# Fitting a Minibinder to a SWIM Zinc Finger Protein

How can a helical binder cover exposed hydrocarbon while satisfying the charges and backbone groups beside it? This site on a SWIM zinc finger family protein from Chloroflexota poses that problem across its strands and loops.

The target sequence, possibly a single domain: MKPKNIKDQQGRARHLKAYILNRNMIVVESTTTPTANHVVTVEYDSEGTIHTRCTCPWAMNGGIACAHTLAALEALAAKRGRALSFWESRDEARRQKHRTFFLAGRRSDEGLWITSRRGLLASG

The 68-residue starting binder: STEENFRILKRIFLRMAGELSPETREEFIKELEGVRNMKEFVEVLSKFAPDFPEEMRELYRFALRQVQ

The two are predicted to dock like this:
Amino acid sequence: MKPKNIKDQQGRARHLKAYILNRNMIVVESTTTPTANHVVTVEYDSEGTIHTRCTCPWAMNGGIACAHTLAALEALAAKRGRALSFWESRDEARRQKHRTFFLAGRRSDEGLWITSRRGLLASG
Amino acid sequence: STEENFRILKRIFLRMAGELSPETREEFIKELEGVRNMKEFVEVLSKFAPDFPEEMRELYRFALRQVQ
Repeated sequence: MKPKNIKDQQGRARHLKAYILNRNMIVVESTTTPTANHVVTVEYDSEGTIHTRCTCPWAMNGGIACAHTLAALEALAAKRGRALSFWESRDEARRQKHRTFFLAGRRSDEGLWITSRRGLLASG
Repeated sequence: STEENFRILKRIFLRMAGELSPETREEFIKELEGVRNMKEFVEVLSKFAPDFPEEMRELYRFALRQVQ
């Protein structure tokens, strides 16, 4: 179950504050409830495919790529000097001519494509 | 590092205290005021853990691993 509009989710993610505890666990603040924080877990499989989990209601009901997940991934990338973009189509992602990763859903045929490029100091 | 994570988690838990009942929240915040390190932090968290919602409980388990 993917977001209806990945561009909207990318936009929302840029307004979220993320705290990296380690490379596999990130806390992301909720914008709707000041005291709420969501935990994002990130794992990589042997193929380099990214698997995530978030404690937010959308993700707990089988959703992938909630804004919290995107914010967590962007924070991890930024720590390595990288900037991310998210795509529904592999072809569109490959057209960007950057490193490309797959973000898996609960089913093997669900997911999103991620491109990673060198982040500019101004990308923050 | 465990020291950096202590500072992050203490800040997060003070903010998330608002998810607890008012009386639990007040007691929790009060006990956290004197905490100086991860070990003391985990000791306080263990007292209040039965009242934690899932997000707080998951972070508590992470903190536990940091002191072992």

All structures and outcomes here are computed predictions, not laboratory measurements. Each trial makes replacements in the incumbent, the best binder so far, and is compared with it.

## The strand face and its borders

Binder Ile12 rests against target Tyr19, Val27 and Asn37, while Glu58 touches target Val39 and forms a salt bridge with Arg53. Is predicted binding stronger or weaker with I12K and E58S?

Much weaker, and no reliable pose emerges. Burying a charge and shortening a contacting side chain could each be costly.

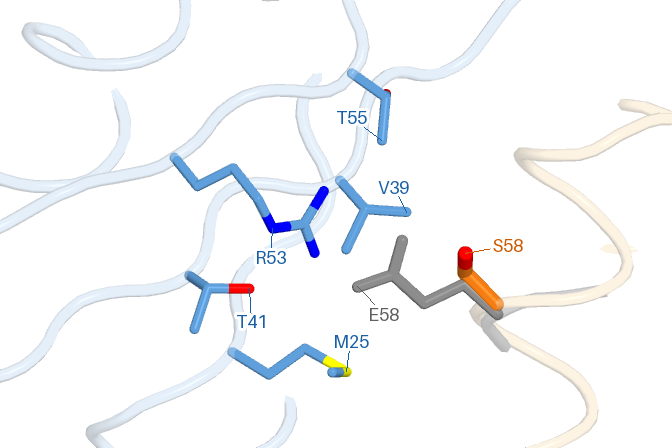
E58S overlaid on the incumbent's pose, with the old side chain gray, the new one orange, and target residues including Val39 and Arg53 blue. Here and below, any dashes link polar atoms that lie close in one sampled model; only those that persist from model to model count as bonds in the text.

Binder Gly18 grazes target Thr35, and Glu19 lies against it. With G18I and E19F, is the binder expected to hold on as well?

No, it holds less well, and its placement is uncertain. Two bulky hydrophobic groups may suit this polar loop poorly.

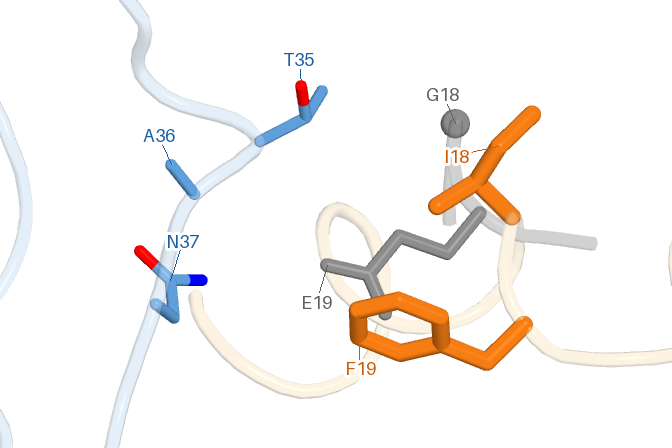
G18I and E19F near target Thr35, Ala36 and Asn37.

Binder Arg11 touches target Tyr19 near the like-charged Lys17, and Phe62 covers target Leu21 and Met25. What is the likely effect of R11F with F62R?

A large predicted loss of binding, with no dependable pose. Placing a charge on a hydrophobic patch is a plausible cause, though neither replacement is tested alone.

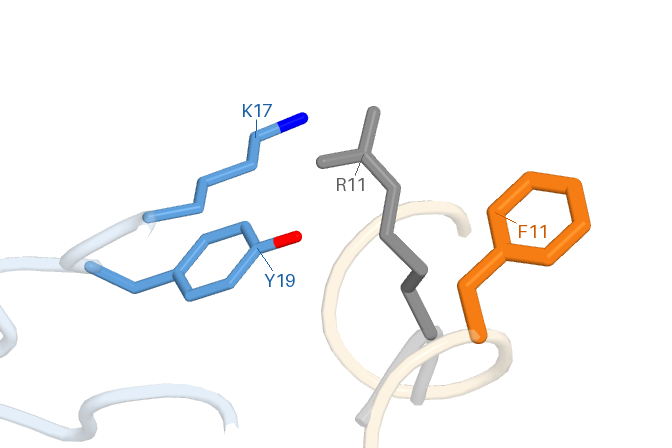
R11F overlaid on the incumbent's pose, beside target Lys17 and Tyr19.

E58D shortens the binder side chain that reaches target Val39 and Arg53. Is that bad news for binding?

Yes, predicted binding suffers. Asp58 keeps the salt bridge but leaves Val39, and binder Arg15 loses its hydrogen bond to target Asn37. Charge alone apparently cannot make up for reach.

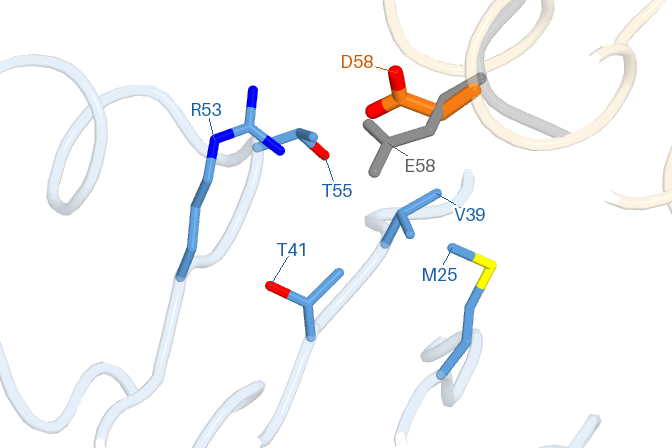
E58D near target Val39, Arg53 and Thr55.

Binder Asn5 hydrogen-bonds to the backbone of target Leu21. After N5I, does the binder bind more or less avidly?

Far less avidly, the prediction suggests, and no pose is trustworthy. Isoleucine's side chain cannot form that bond, which may help anchor helix 1.

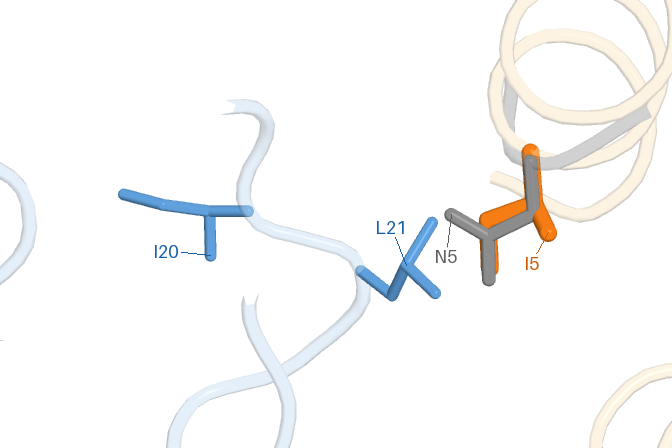
N5I overlaid on the incumbent's pose, beside target Ile20 and Leu21.

Binder Arg15 lies against target Glu29, pairs with its charge and hydrogen-bonds to target Asn37. Is R15S likely to hurt?

Yes, it is predicted to. Ser15 still bonds to Asn37 but gives up Glu29, suggesting that the long, positive side chain matters.

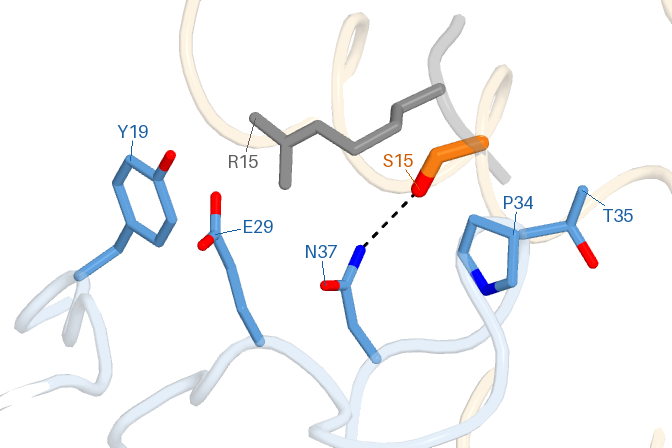
R15S near target Glu29 and Asn37.

F62P removes the binder ring covering target Leu21 and Met25. Is modelled binding stronger or weaker?

Much weaker, without a reliable pose. Proline offers less hydrophobic surface and may also distort helix 4.

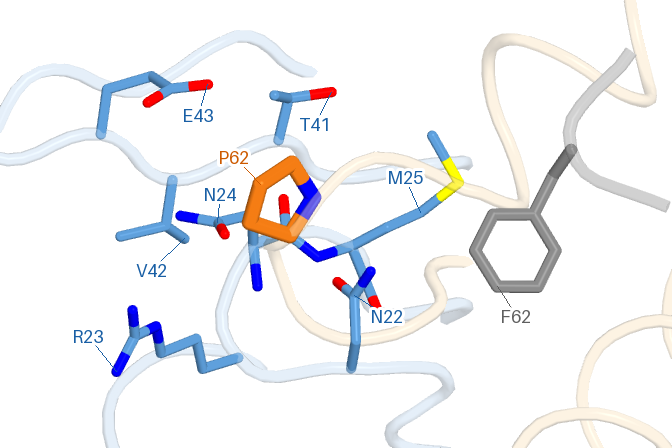
F62P overlaid on the incumbent's pose, near target Asn22, Met25 and Thr41.

## The loops and neighboring strands

Binder Glu19 leans on target Thr35. With E19Q, is the binder expected to hold on as well?

Yes, and far better, so this variant becomes the incumbent. Gln19 hydrogen-bonds to the backbone of Thr35. The likely reason is that an amide can donate a hydrogen bond, which the similarly sized carboxylate cannot.

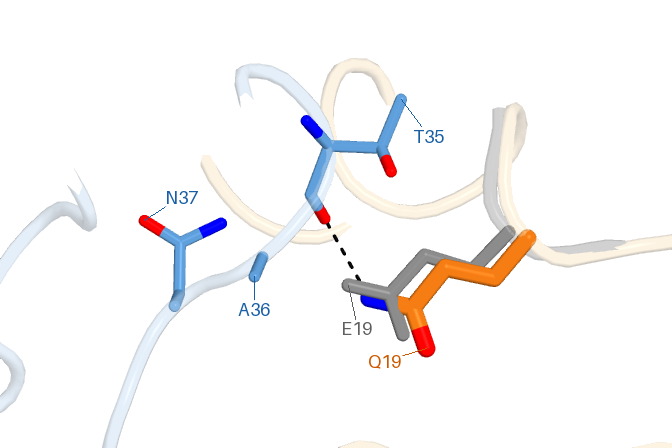
E19Q beside target Thr35, Ala36 and Asn37.

Binder Arg11 touches target Tyr19, while Glu58 meets target Val39 and Arg53. What is the likely effect of R11M with E58M?

A predicted gain in binding, and both are carried forward. Met11 keeps the Tyr19 contact, and Met58 lies across target Val39 and Thr55. The Arg53 salt bridge goes, as does binder Arg15's packing against target Glu29. Hydrophobic coverage may outweigh these losses, though neither replacement can be credited alone.

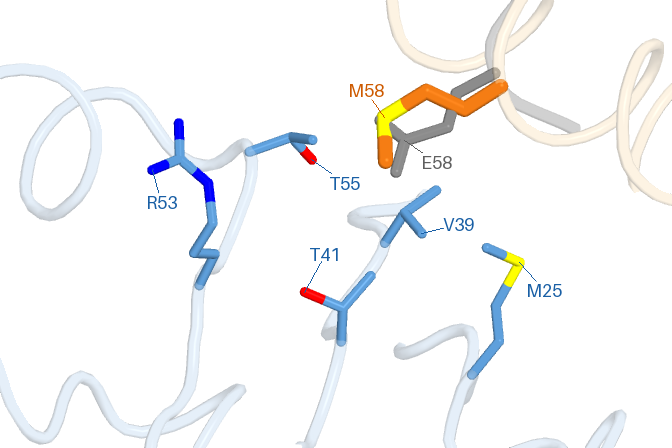
E58M near target Val39, Arg53 and Thr55.

Binder Leu9 contacts target Leu21. Binder Glu55 hydrogen-bonds to target His38 and Thr55 and rests against Val39 and Thr55. Are L9V and E55K bad news?

Yes, predicted binding suffers badly. Lys55 touches Thr55 and bonds to His38 and the target's Asn37 backbone. However, Val9 hardly reaches Leu21, and binder Asn5 and Ile8 lose their contacts there too. Loosening of that cluster may explain the drop.

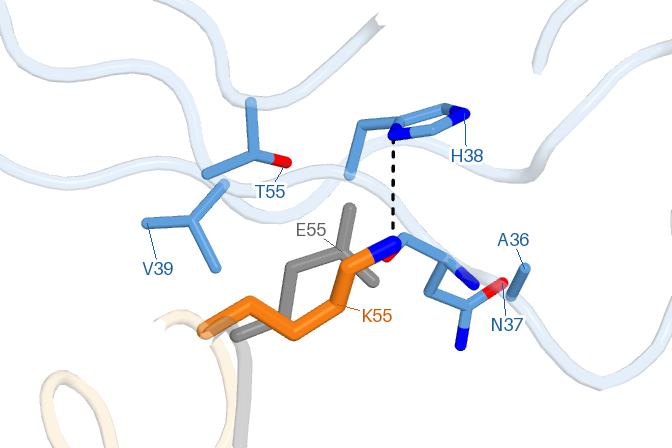
E55K near target Asn37, His38 and Thr55.

Binder Glu4 has no steady partner, and Gly18 only brushes target Thr35. After E4R and G18P, is binding more or less avid?

More avid, by prediction, and both join the incumbent. Arg4 hydrogen-bonds to the backbone of target Ile20, Pro18 settles against Thr35, and binder Arg15 regains its packing against target Glu29. Added contact at either end of helix 1, or both, could be responsible.

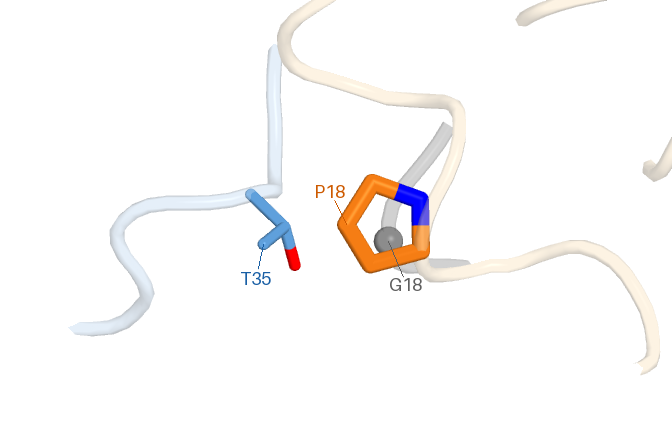
G18P beside target Thr35.

## Helices 1 and 4 across the target face

Binder Ile8 touches target Tyr19 and Leu21, and Ile12 touches target Val27 and Asn37. Are I8L and I12M likely to hurt?

Yes, the modelled interaction weakens. Met12 adds a contact with Tyr19 and a backbone hydrogen bond with Asn37, and binder Glu55 trades target Val39 for a bond to Asn37's backbone. Binder Leu8 and Asn5 both lose Leu21, which may outweigh those additions.

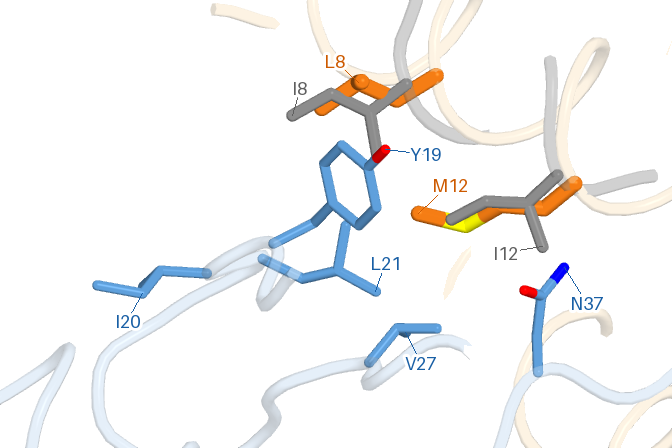
I8L and I12M near target Tyr19, Leu21, Val27 and Asn37.

R15E reverses the charge of the binder residue paired with target Glu29. Is predicted binding stronger or weaker?

Much weaker. Glu15 instead contacts target Ala36 and Asn37, bonding to the latter's backbone, while binder Ile12 loses Asn37. As with serine, the salt bridge disappears, and repulsion probably adds to the cost.

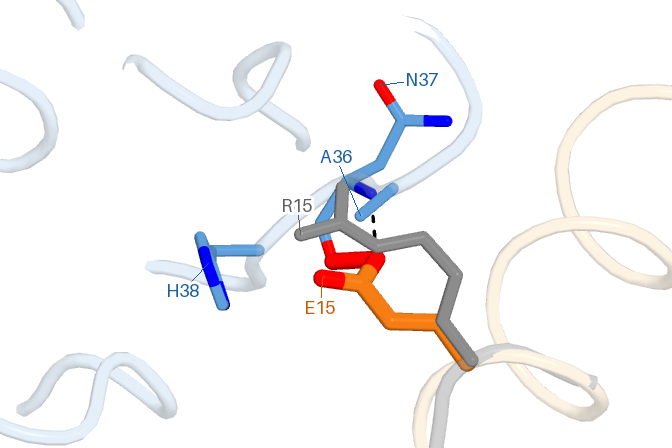
R15E with the incumbent overlaid on the variant's pose, near target Ala36, Asn37 and His38.

Binder Ile12 meets target Val27 and Asn37, and Phe62 meets target Leu21, Asn22 and Met25. With I12V and F62Y, is the binder expected to hold on as well?

No, it holds less well. Val12 keeps both partners, and Tyr62 loses Asn22 but adds a bond to Leu21's backbone. Binder Glu55 shifts its packing from target Val39 to His38. These small exchanges do not clearly explain the loss.

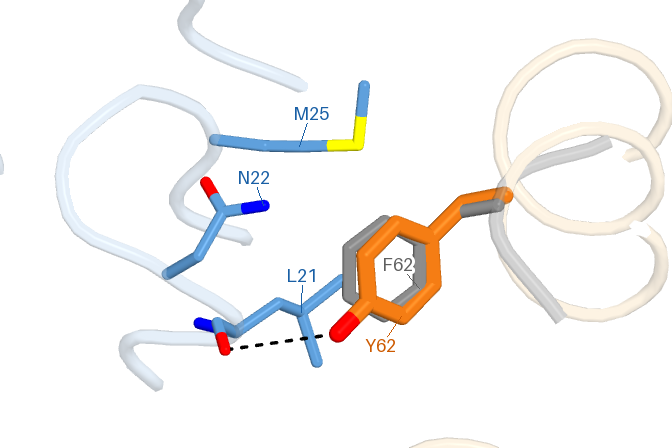
F62Y beside target Leu21, Asn22 and Met25.

Binder Leu9 touches target Leu21, and Gln19 bonds to the backbone of target Thr35. What is the likely effect of L9R with Q19M?

A large predicted loss, with no credible pose. One replacement brings charge to a hydrophobic contact and the other removes a hydrogen-bonding amide, so either could contribute.

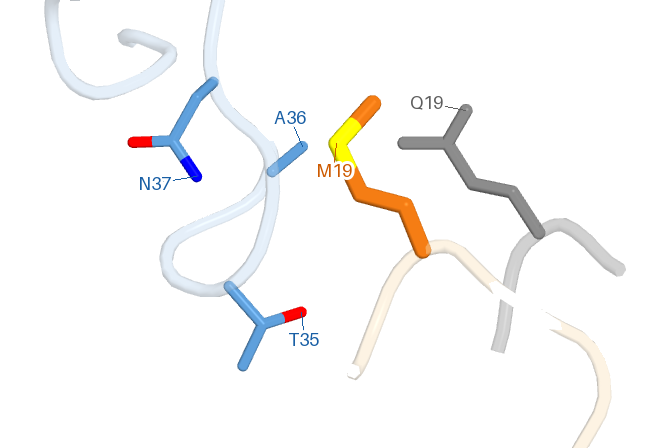
Q19M near target Thr35, Ala36 and Asn37.

Binder Leu9 sits against target Leu21, and Leu59 against target Val27 and Val39. Are L9I and L59F bad news?

Yes, computed binding falls sharply and the pose is uncertain. Both replacements remain hydrophobic, so altered branching or extra bulk may be at fault.

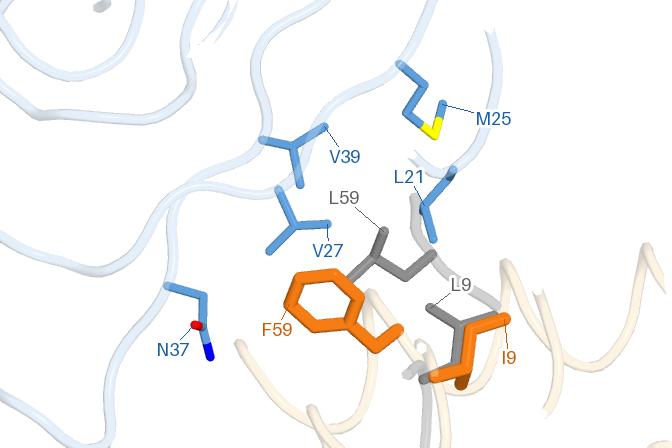
L9I and L59F near target Leu21, Val27 and Val39.

Binder Leu9 and Phe62 share target Leu21, and the ring also reaches target Asn22 and Met25. After L9F and F62H, is binding more or less avid?

Far less avid in the prediction, which gives no reliable placement. Phenylalanine may crowd the patch, while the more polar histidine may cover it poorly.

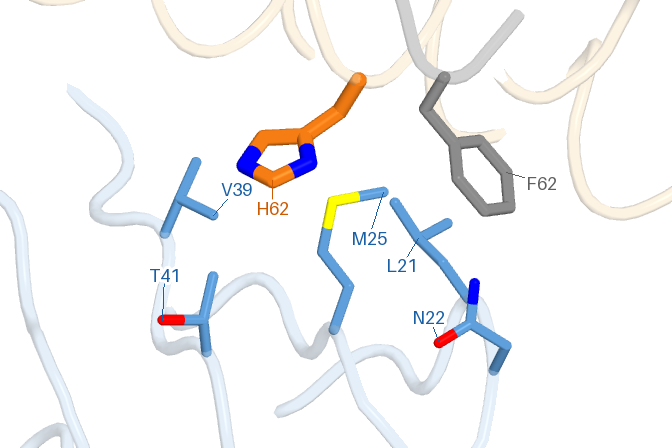
F62H near target Leu21, Asn22 and Met25.

## The whole interface

The best design carries E4R, R11M, G18P, E19Q and E58M. It has a confidently modelled interface and is predicted to bind far better than the start.

Its sequence: STERNFRILKMIFLRMAPQLSPETREEFIKELEGVRNMKEFVEVLSKFAPDFPEEMRMLYRFALRQVQ

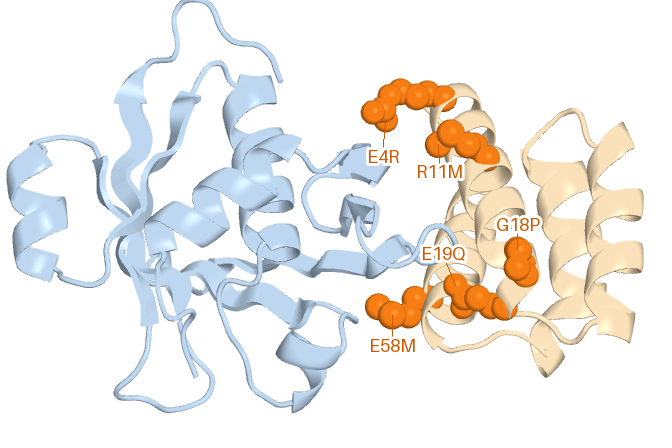
The final complex, with the target pale blue, the binder pale orange and the side chains that differ from the start as orange spheres.

The predictions favor a closely fitted hydrophobic center, with binder Ile8, Leu9 and Phe62 around target Leu21, and binder Ile12 and Leu59 over target Val27. Binder position 58 appears to need enough length to reach target Val39, but no charge. Methionine serves there when paired with binder Met11.

Around that center, they favor binder Asn5 and Gln19 as amide partners for the target backbone, and binder Arg15 opposite target Glu29. Binder Arg4 and Pro18 help as a pair, while Glu55 bonds to target His38 and Thr55.

They disfavor shortening or reversing the charge of binder Arg15, putting proline at binder position 62, and losing contact with target Leu21. Adding charge to the center or reshaping its side chains also looks risky, though that evidence comes from paired replacements.